Target, a DUF1292 domain-containing protein from Clostridium: MNAKEFLDKEKTTYGNLYSELIFVLDDIEDLSEDSTLKERAYYKNIKILKKYNDLLDKLSREVPEKKSFLSFLNKSKENEIIKECEDFKKTYKDSLDKIFVCSKCMCVKCIRECGFNPCLSCNKTGKVNYCDKENTNLIVFKNFIKQQYNNETNENEPLEILCEVEMLDMDKRFRIIKEVLSGEQLVLEYVYNIKDGDLYNSIDDVDLFNEIIDIYESNKI

Starting minibinder, 66 residues: MKLDIEDYAFLFTERGLFEPYEAEENEDGNILFRTSFFDYEFDGDILYEYDLDGNYLRSKKLRRRR

Modelled complex:
Amino acid sequence: MNAKEFLDKEKTTYGNLYSELIFVLDDIEDLSEDSTLKERAYYKNIKILKKYNDLLDKLSREVPEKKSFLSFLNKSKENEIIKECEDFKKTYKDSLDKIFVCSKCMCVKCIRECGFNPCLSCNKTGKVNYCDKENTNLIVFKNFIKQQYNNETNENEPLEILCEVEMLDMDKRFRIIKEVLSGEQLVLEYVYNIKDGDLYNSIDDVDLFNEIIDIYESNKI
Amino acid sequence: MKLDIEDYAFLFTERGLFEPYEAEENEDGNILFRTSFFDYEFDGDILYEYDLDGNYLRSKKLRRRR
Repeated sequence: MNAKEFLDKEKTTYGNLYSELIFVLDDIEDLSEDSTLKERAYYKNIKILKKYNDLLDKLSREVPEKKSFLSFLNKSKENEIIKECEDFKKTYKDSLDKIFVCSKCMCVKCIRECGFNPCLSCNKTGKVNYCDKENTNLIVFKNFIKQQYNNETNENEPLEILCEVEMLDMDKRFRIIKEVLSGEQLVLEYVYNIKDGDLYNSIDDVDLFNEIIDIYESNKI
Repeated sequence: MKLDIEDYAFLFTERGLFEPYEAEENEDGNILFRTSFFDYEFDGDILYEYDLDGNYLRSKKLRRRR
């Protein structure tokens, strides 16, 4: 991979991550008088992410423009550019890993919607209770009750959504739902469809079913 | 028509966004900004963000900062 391709890929990944967070965070700062927002750990990590994007911008201007019979000099410069980026990511690995993983959990995704401390103030009333920083996160909800139409009764029935588990390797979300009237709890795959809204599918994999329960029960406090 | 980027600092430098290298007004009266990461369009109220291939990404309504 040449330096231009490498930098374009890095700018796409980390530039989008930064812009999305800053668009949401800017609204929070405009609406909030809570001074502790800037002391939060993800705020520090966002500043490091900005520094990486500034480095990517700087290095984009240093890429050799032409291939010539002196291309071995251009290749050496390209290798230095790639190495500098990899060294930065290695130096700040913990910070970048945290912001990257947290950006995929519902708490961070809700920042734009709730305007304040996204887990506590969003319309889902949840917060991140667990994140393994690799694949899985858990959001536990408080009083997240939705009316769901039941085709068999032609009536809406109240469902309490207890939690949502995201698994990145599967690109799937799962929910534990309590039927408010019966008290029955269900563990289901959750899909949002723009036409049909909230959709739920059964989980046939017993190991997965049990894993979701274990994650919730271990972290629900 | 090219514009003075400093007149629009409240959109970028004060908000932590990427600094534009070019600003110009289009035929619709909207302001176009170019940065190394994204292109932007501002209609006086909403800031629209596009990737460098021209695809829409996200937008937000802006409030002036003091």

The site lies on the target's helices. The binder's loop residues Phe37 and Phe38 lie against target Gly15, while Phe18, on another loop, meets target Tyr18, Lys50 and Asn53. Glu49, Arg58 and Lys60, on the binder's strands, gather around target Phe23, next to the acidic Asp26, Asp27 and Glu29.

Every structure and every effect on binding here is a computational call, with nothing measured. Each round changes the best design so far, called the template.

## Round 1: S36K, Y40N

With S36K and Y40N installed, the binder is predicted to be far inferior, and it has no reliable placement. Ser36 hydrogen-bonds to target Asp57 and, through a backbone contact, to Lys11, while strand residue Tyr40 only grazes target Ser19 and Phe23. A lysine may be repelled by Lys11, or losing the tyrosine may unsettle the binder's sheet. The template stays.

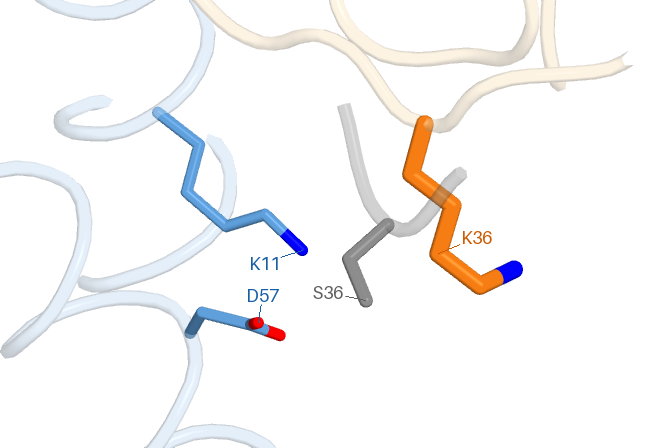
S36K on the earlier design's pose, with the old side chain gray, the new one orange, and target Lys11 and Asp57 blue. Here and below, any dashes link polar atoms that lie close in one sampled model; the text counts only contacts that most of the models share.

## Round 2: F38V, E49K, K60Y

If the binder takes F38V, E49K and K60Y, its complex is expected to form far less readily. No convincing pose emerges, and all three are dropped. Valine shrinks the ring covering target Gly15, Asn16 and Ser19. Lysine reverses the charge of Glu49, which hydrogen-bonds to target Ser19, and tyrosine cannot replace Lys60's salt bridges to target Asp26 and Asp27. Any of these could be responsible.

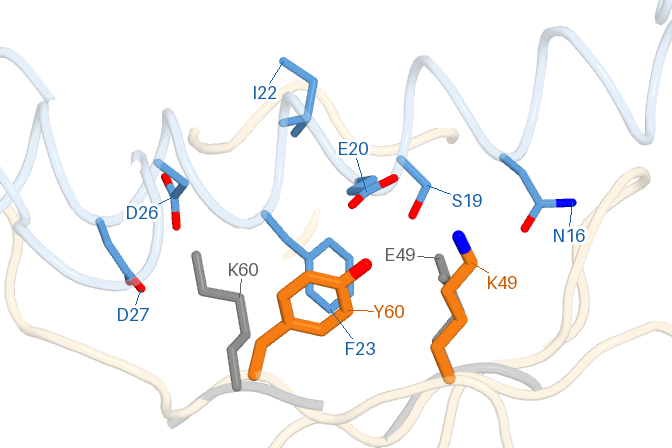
K60Y and E49K on the earlier pose, near target Ser19, Phe23, Asp26 and Asp27.

## Round 3: R15N, R65Q

The R15N, R65Q variant is predicted to bind more tightly and becomes the template. Helix residue 15 trades a salt bridge with target Asp26 for a light touch on Ile22. Loop residue 65 gives up its bridges to target Asp26 and Glu29 and finds no lasting partner. Those losses don't explain a gain, though the binder also shifts and may sit better overall.

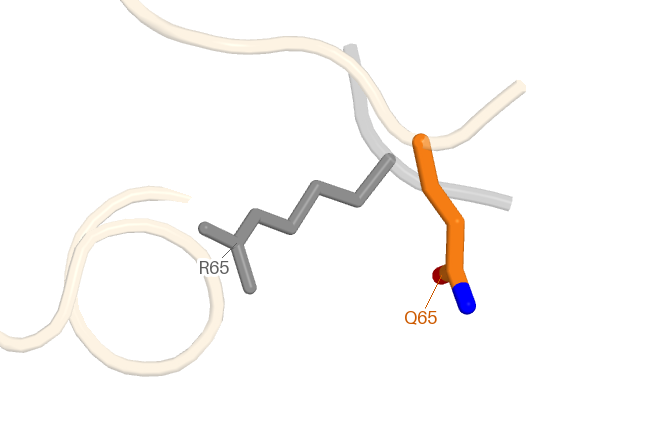
R65Q, with the old binder laid onto the new pose and no target residue close enough to draw.

## Round 4: T13L, F18M

With T13L and F18M, the modelled binder is about equivalent, so neither is kept. Helix position 13 has no steady hold on the target either way. Met18 leaves the phenylalanine's place by target Tyr18, Lys50 and Asn53 for Asp57, while binder Phe37 picks up target Leu56. The losses and gains may simply cancel.

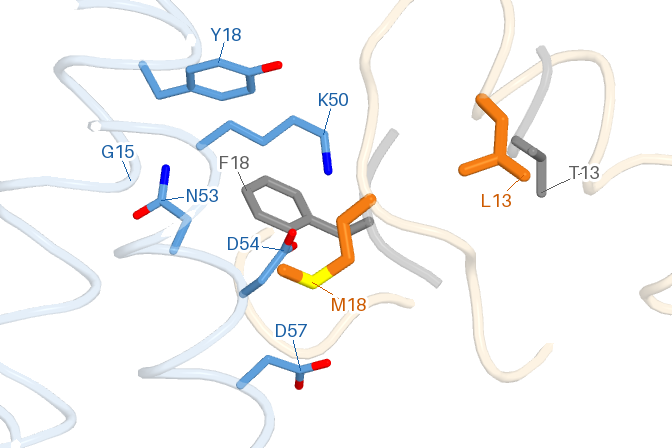
F18M and T13L, with target Tyr18, Lys50, Asn53 and Asp57 among the residues drawn.

## Round 5: T13L, L17H, K61R

Given T13L, L17H and K61R, the complex is expected to form more readily, and all three carry forward. Leu17 only skims target Phe23 and Lys50 in the shifted pose, whereas His17 rests against Phe23. Binder positions 13 and 61 stay out of regular contact. A flat imidazole against an aromatic ring is a plausible source of the gain, but it is not tested alone.

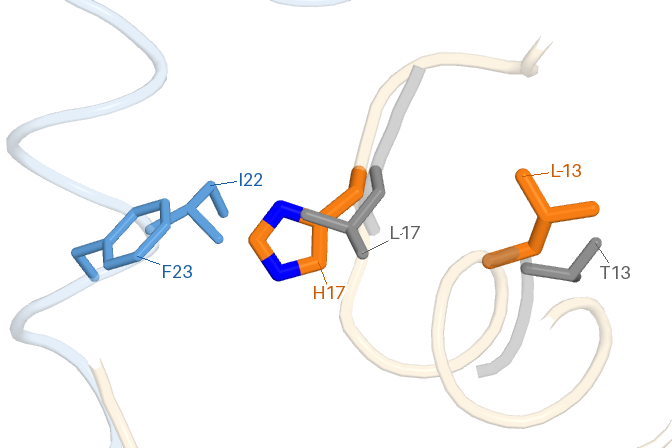
L17H and T13L, with target Ile22 and Phe23.

## Round 6: S36Y, Q65R

The S36Y, Q65R variant is predicted to bind far more loosely, and the template stands. Tyr36 keeps the backbone bond to target Lys11 but replaces serine's bond to Asp57 with packing against the target's Arg61. Arg65 merely brushes target Glu29. Binder His17 gains target Ile22, while binder Lys60 loses its hydrogen bond to that residue's backbone. The lost bonds may outweigh the new packing.

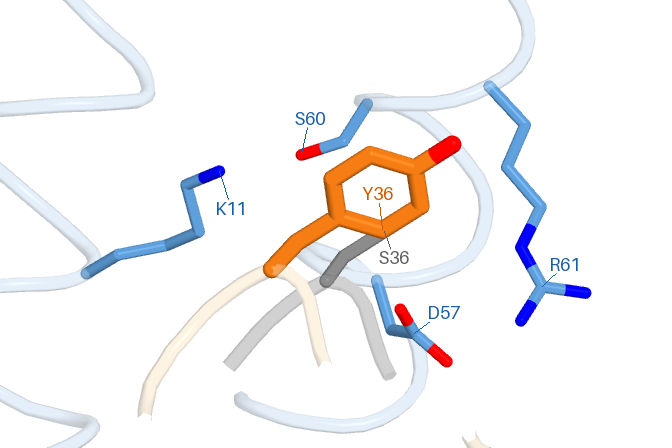
S36Y beside target Lys11, Asp57, Ser60 and Arg61.

## Round 7: F18M, S36Y

With F18M and S36Y installed, the binder is computed to be inferior, and both are discarded. Met18 holds target Lys50 and Asn53 and adds Asp54, but lets go of Tyr18. Tyr36 again leans on the target's Arg61, now without the bonds to either Lys11 or Asp57. Binder Arg58 also loses its bond to target Asn16, so weaker polar anchoring is a possible cause.

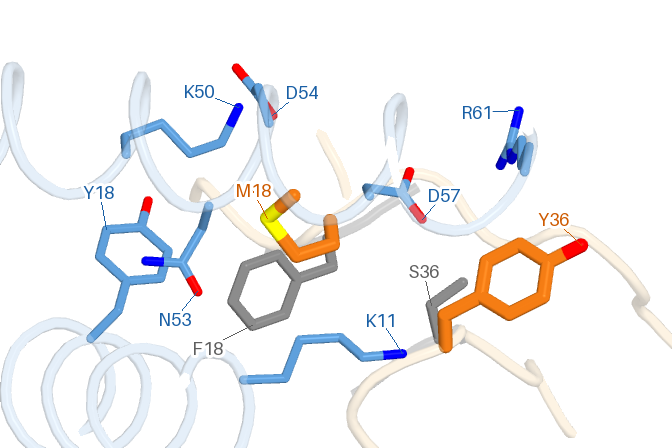
F18M and S36Y, with target Lys11, Tyr18, Lys50, Asn53, Asp54, Asp57 and Arg61.

## Round 8: N15H, F18M, L52H

If the binder undergoes N15H, F18M and L52H, its complex is predicted to form more readily, making this the template. Asn15 only grazes target Ile22 and Asp26, but His15 lies against Asp26 and hydrogen-bonds to it, a natural pairing of imidazole and carboxylate. Met18 keeps target Tyr18 and Asn53, exchanging Lys50 for Asp54. Loop position 52 has no steady contact.

Binder His17 gains target Ile22 as Lys60 loses its bond there. His15 looks the likeliest contributor, though the credit cannot be separated.

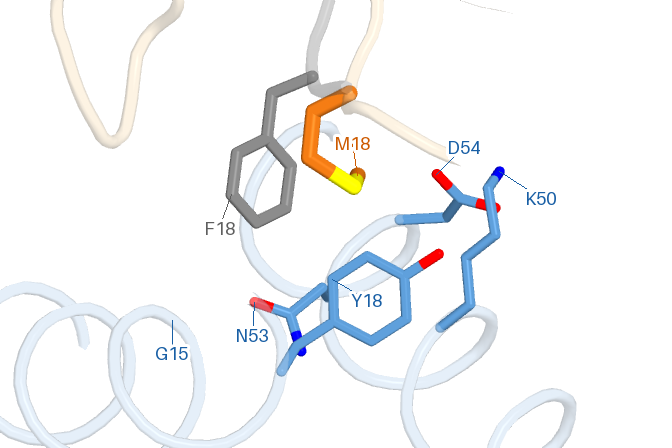
F18M among target Gly15, Tyr18, Lys50, Asn53 and Asp54.

## Round 9: F38I, R63S, R66K

The F38I, R63S, R66K variant is computed to be far looser, with no dependable pose, and is set aside. Branched isoleucine probably cannot lie over target Gly15, Asn16 and Ser19 as Phe38's ring does. In the binder's tail, serine also removes Arg63's salt bridge to target Asp30. Arg66 only skims target Glu29 and Ser32, and lysine preserves its charge.

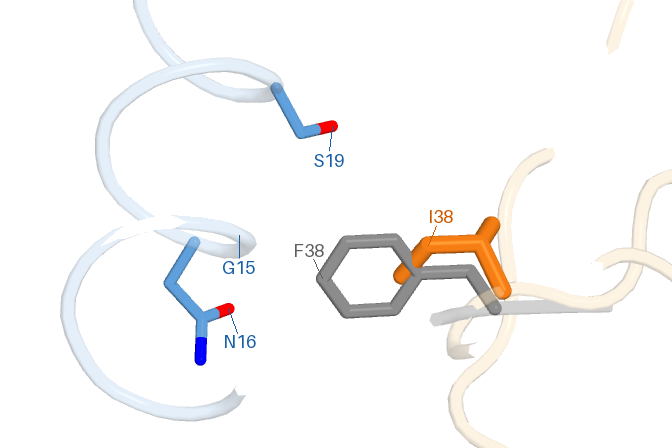
F38I on the earlier pose, by target Gly15, Asn16 and Ser19.

## Round 10: S36Y, Q65R

With S36Y and Q65R on the current template, the binder is predicted to be superior, and both are kept. Ser36 here has only the backbone bond to target Lys11. Tyr36 retains it and settles against Lys11, Leu56, Asp57 and Ser60. Position 65 goes from grazing target Lys38 to forming salt bridges with Asp26 and Glu29. Binder Met18 gains target Lys50, while Phe37 loses Asp57.

This same pair does badly in round 6, so the background matters. Presumably the round 8 changes let both side chains sit differently, and serine no longer has an Asp57 bond to lose.

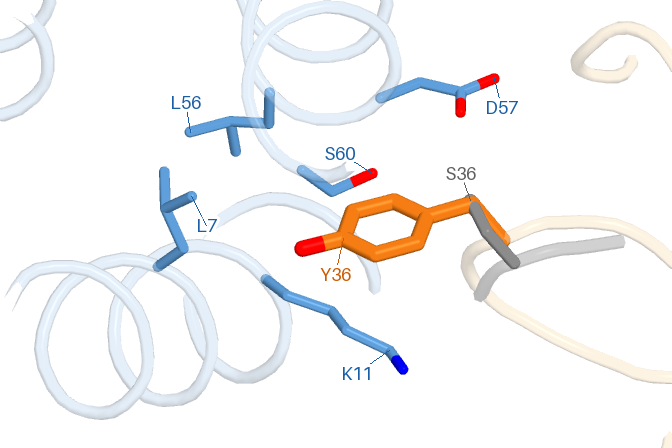
S36Y with target Leu7, Lys11, Leu56, Asp57 and Ser60.

## Round 11: F37E, E49L

If F37E and E49L go in, the complex is expected to form far less readily. The binder's position becomes uncertain, and the template stays. Phe37 sits among target Lys11, Gly15, Asn53 and Leu56, where glutamate would probably be partly buried and close to Asp57. Leucine at 49 could still touch target Phe23, but its side chain cannot hydrogen-bond to Ser19.

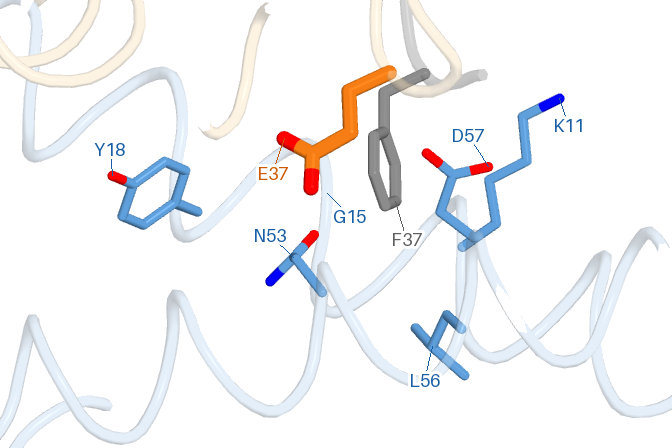
F37E on the earlier pose, near target Lys11, Gly15, Asn53, Leu56 and Asp57.

## Round 12: F38M, L47F

The F38M, L47F variant is predicted to be far looser, never docks convincingly, and is dropped. Methionine is hydrophobic but lacks the flat face that Phe38 offers target Gly15, where the absence of a side chain lets a ring approach the helix closely. Strand residue Leu47 only brushes target Phe23, and a larger ring might crowd it.

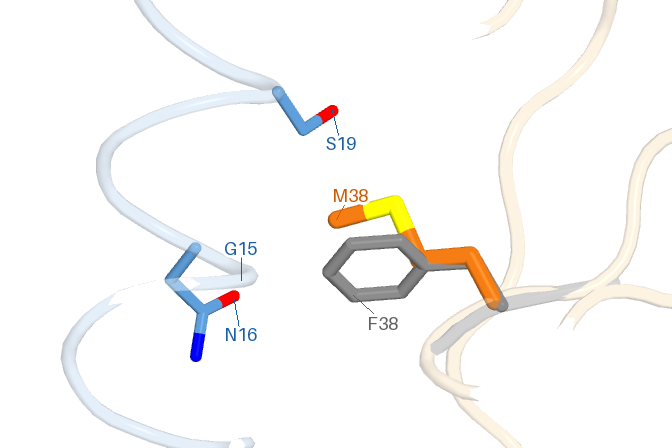
F38M on the earlier pose, beside target Gly15, Asn16 and Ser19.

## Round 13: Y36V, E49I

With Y36V and E49I, the modelled binder is far inferior and has no trustworthy pose, so neither is kept. Valine is probably too short to span target Lys11, Leu56, Asp57 and Ser60 as Tyr36 does. Isoleucine, like the lysine and leucine tried at 49, lacks the carboxylate that can accept a hydrogen bond from target Ser19.

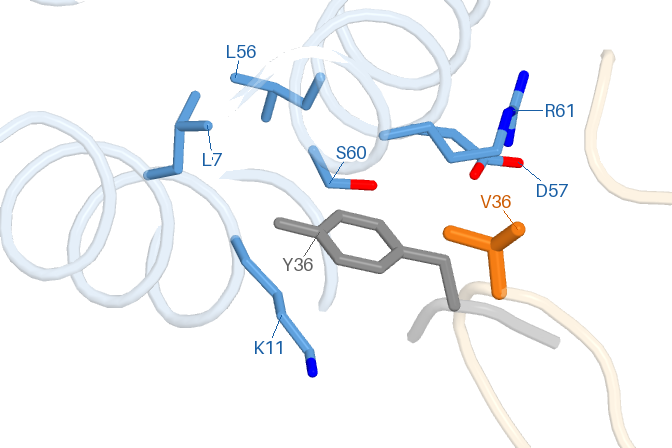
Y36V on the earlier pose, near target Lys11, Leu56, Asp57 and Ser60.

## Round 14: F37L, L62F

Given F37L and L62F, the complex is predicted to form far less readily. The docking is again unreliable, and the template holds. Leucine keeps position 37 nonpolar but may underfill the space between target Gly15 and Leu56. Tail residue Leu62 only grazes target Asp26, an acidic spot with little to offer a phenyl ring.

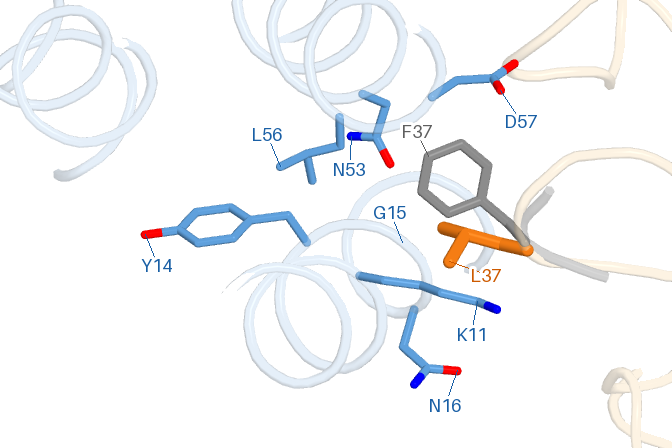
F37L on the earlier pose, among target Lys11, Gly15, Asn53 and Leu56.

## Round 15: F37Y, R65H

The F37Y, R65H variant is computed to be looser and is not kept. Tyr37 retains target Lys11, Gly15 and Asn53 and adds hydrogen bonds to Asn53, including its backbone, but loses Leu56. His65, shorter and mostly neutral, gives up the salt bridges to target Asp26 and Glu29 and just skims Lys38. Binder Arg63 gains a bridge to target Asp30, while Tyr40 slips off Phe23. The new polar contacts apparently fail to cover the losses.

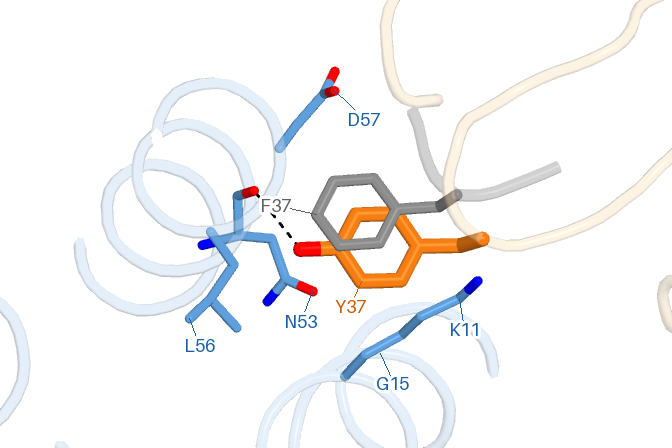
F37Y with target Lys11, Gly15, Asn53, Leu56 and Asp57.

## Round 16: Y36M, F37L

With Y36M and F37L installed, the binder is expected to be far inferior, and the template remains. Of Tyr36's target partners, Met36 keeps only Asp57, losing even the backbone bond to Lys11. Leu37 keeps only target Gly15. With neither residue reaching Leu56, hydrophobicity without the rings' breadth seems insufficient.

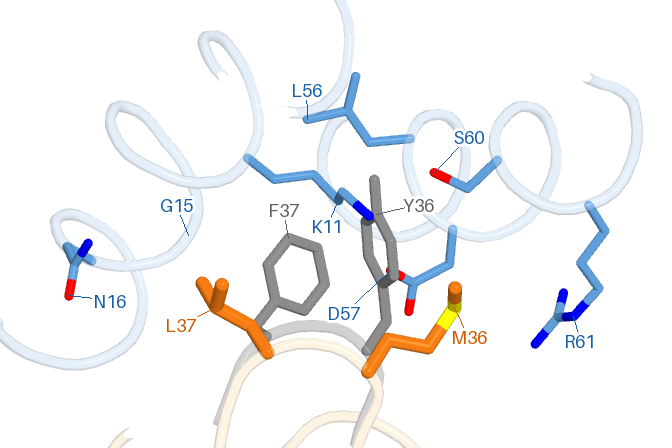
Y36M and F37L, near target Lys11, Gly15, Leu56, Asp57 and Ser60.

## Round 17: R61L, L62A

If the binder undergoes R61L and L62A, its complex is predicted to form far less readily, and both are discarded. Binder Arg61 and Leu62 only brush target Asp30 and Asp26, respectively, and their replacements make no steady contact. Binder Tyr40 also loses target Phe23. These small losses hardly explain the drop, although less positive charge near the acidic patch may contribute.

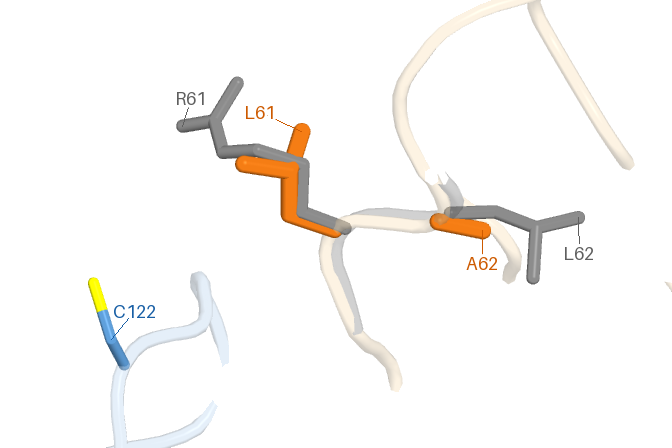
R61L and L62A, with the old binder laid onto the new pose and target Cys122 drawn.

## The best design

The round 10 design is the best overall: MKLDIEDYAFLFLEHGHMEPYEAEENEDGNILFRTYFFDYEFDGDILYEYDHDGNYLRSKRLRRRR

It carries T13L, R15H, L17H, F18M, S36Y, L52H and K61R, with Arg65 restored. It is predicted to bind far better than the start, through a confidently modelled interface.

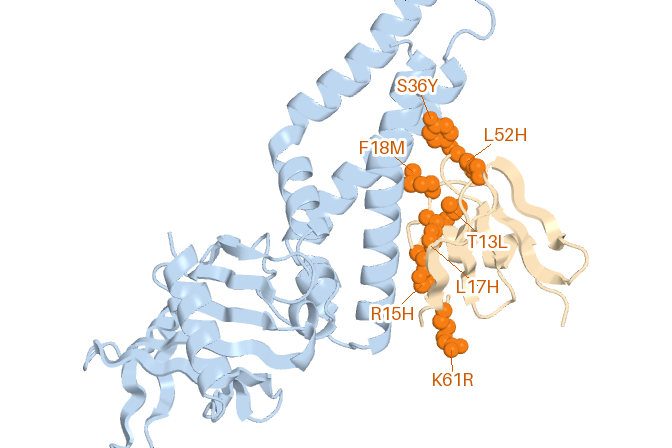
The final complex, with the target pale blue, the binder pale orange and side chains that differ from the start as orange spheres.

## What this target wants

The predictions favor an aromatic loop at binder positions 36 to 38. Phe37 and Phe38 cover target Gly15 and its neighbors, while Tyr36 reaches Leu56, Asp57 and Ser60. That tyrosine is favored only alongside Arg65, with the round 8 changes in place.

Around target Phe23, they favor the binder's His17 and Tyr40 rings, Glu49 and Arg58 hydrogen-bonding to target Ser19, and the long Lys60 side chain. Binder Gly16 makes a backbone bond to target Tyr18, and flexible Met18 fits between that tyrosine and Lys50, Asn53 and Asp54.

At the acidic edge, they favor donors and positive charges on the binder: His15 and Lys60 for target Asp26, and Arg65 for Asp26 and Glu29. Placement seems to matter as much as charge, since removing arginines helps in round 3.

The predictions argue against aliphatic or acidic replacements at binder 37, aliphatic ones at 38, swapping an established Tyr36 for valine or methionine, giving up Glu49, and stripping back positions 61 and 62 together. Because every round combines changes, these are recurring patterns and cautions, with no single residue's effect isolated.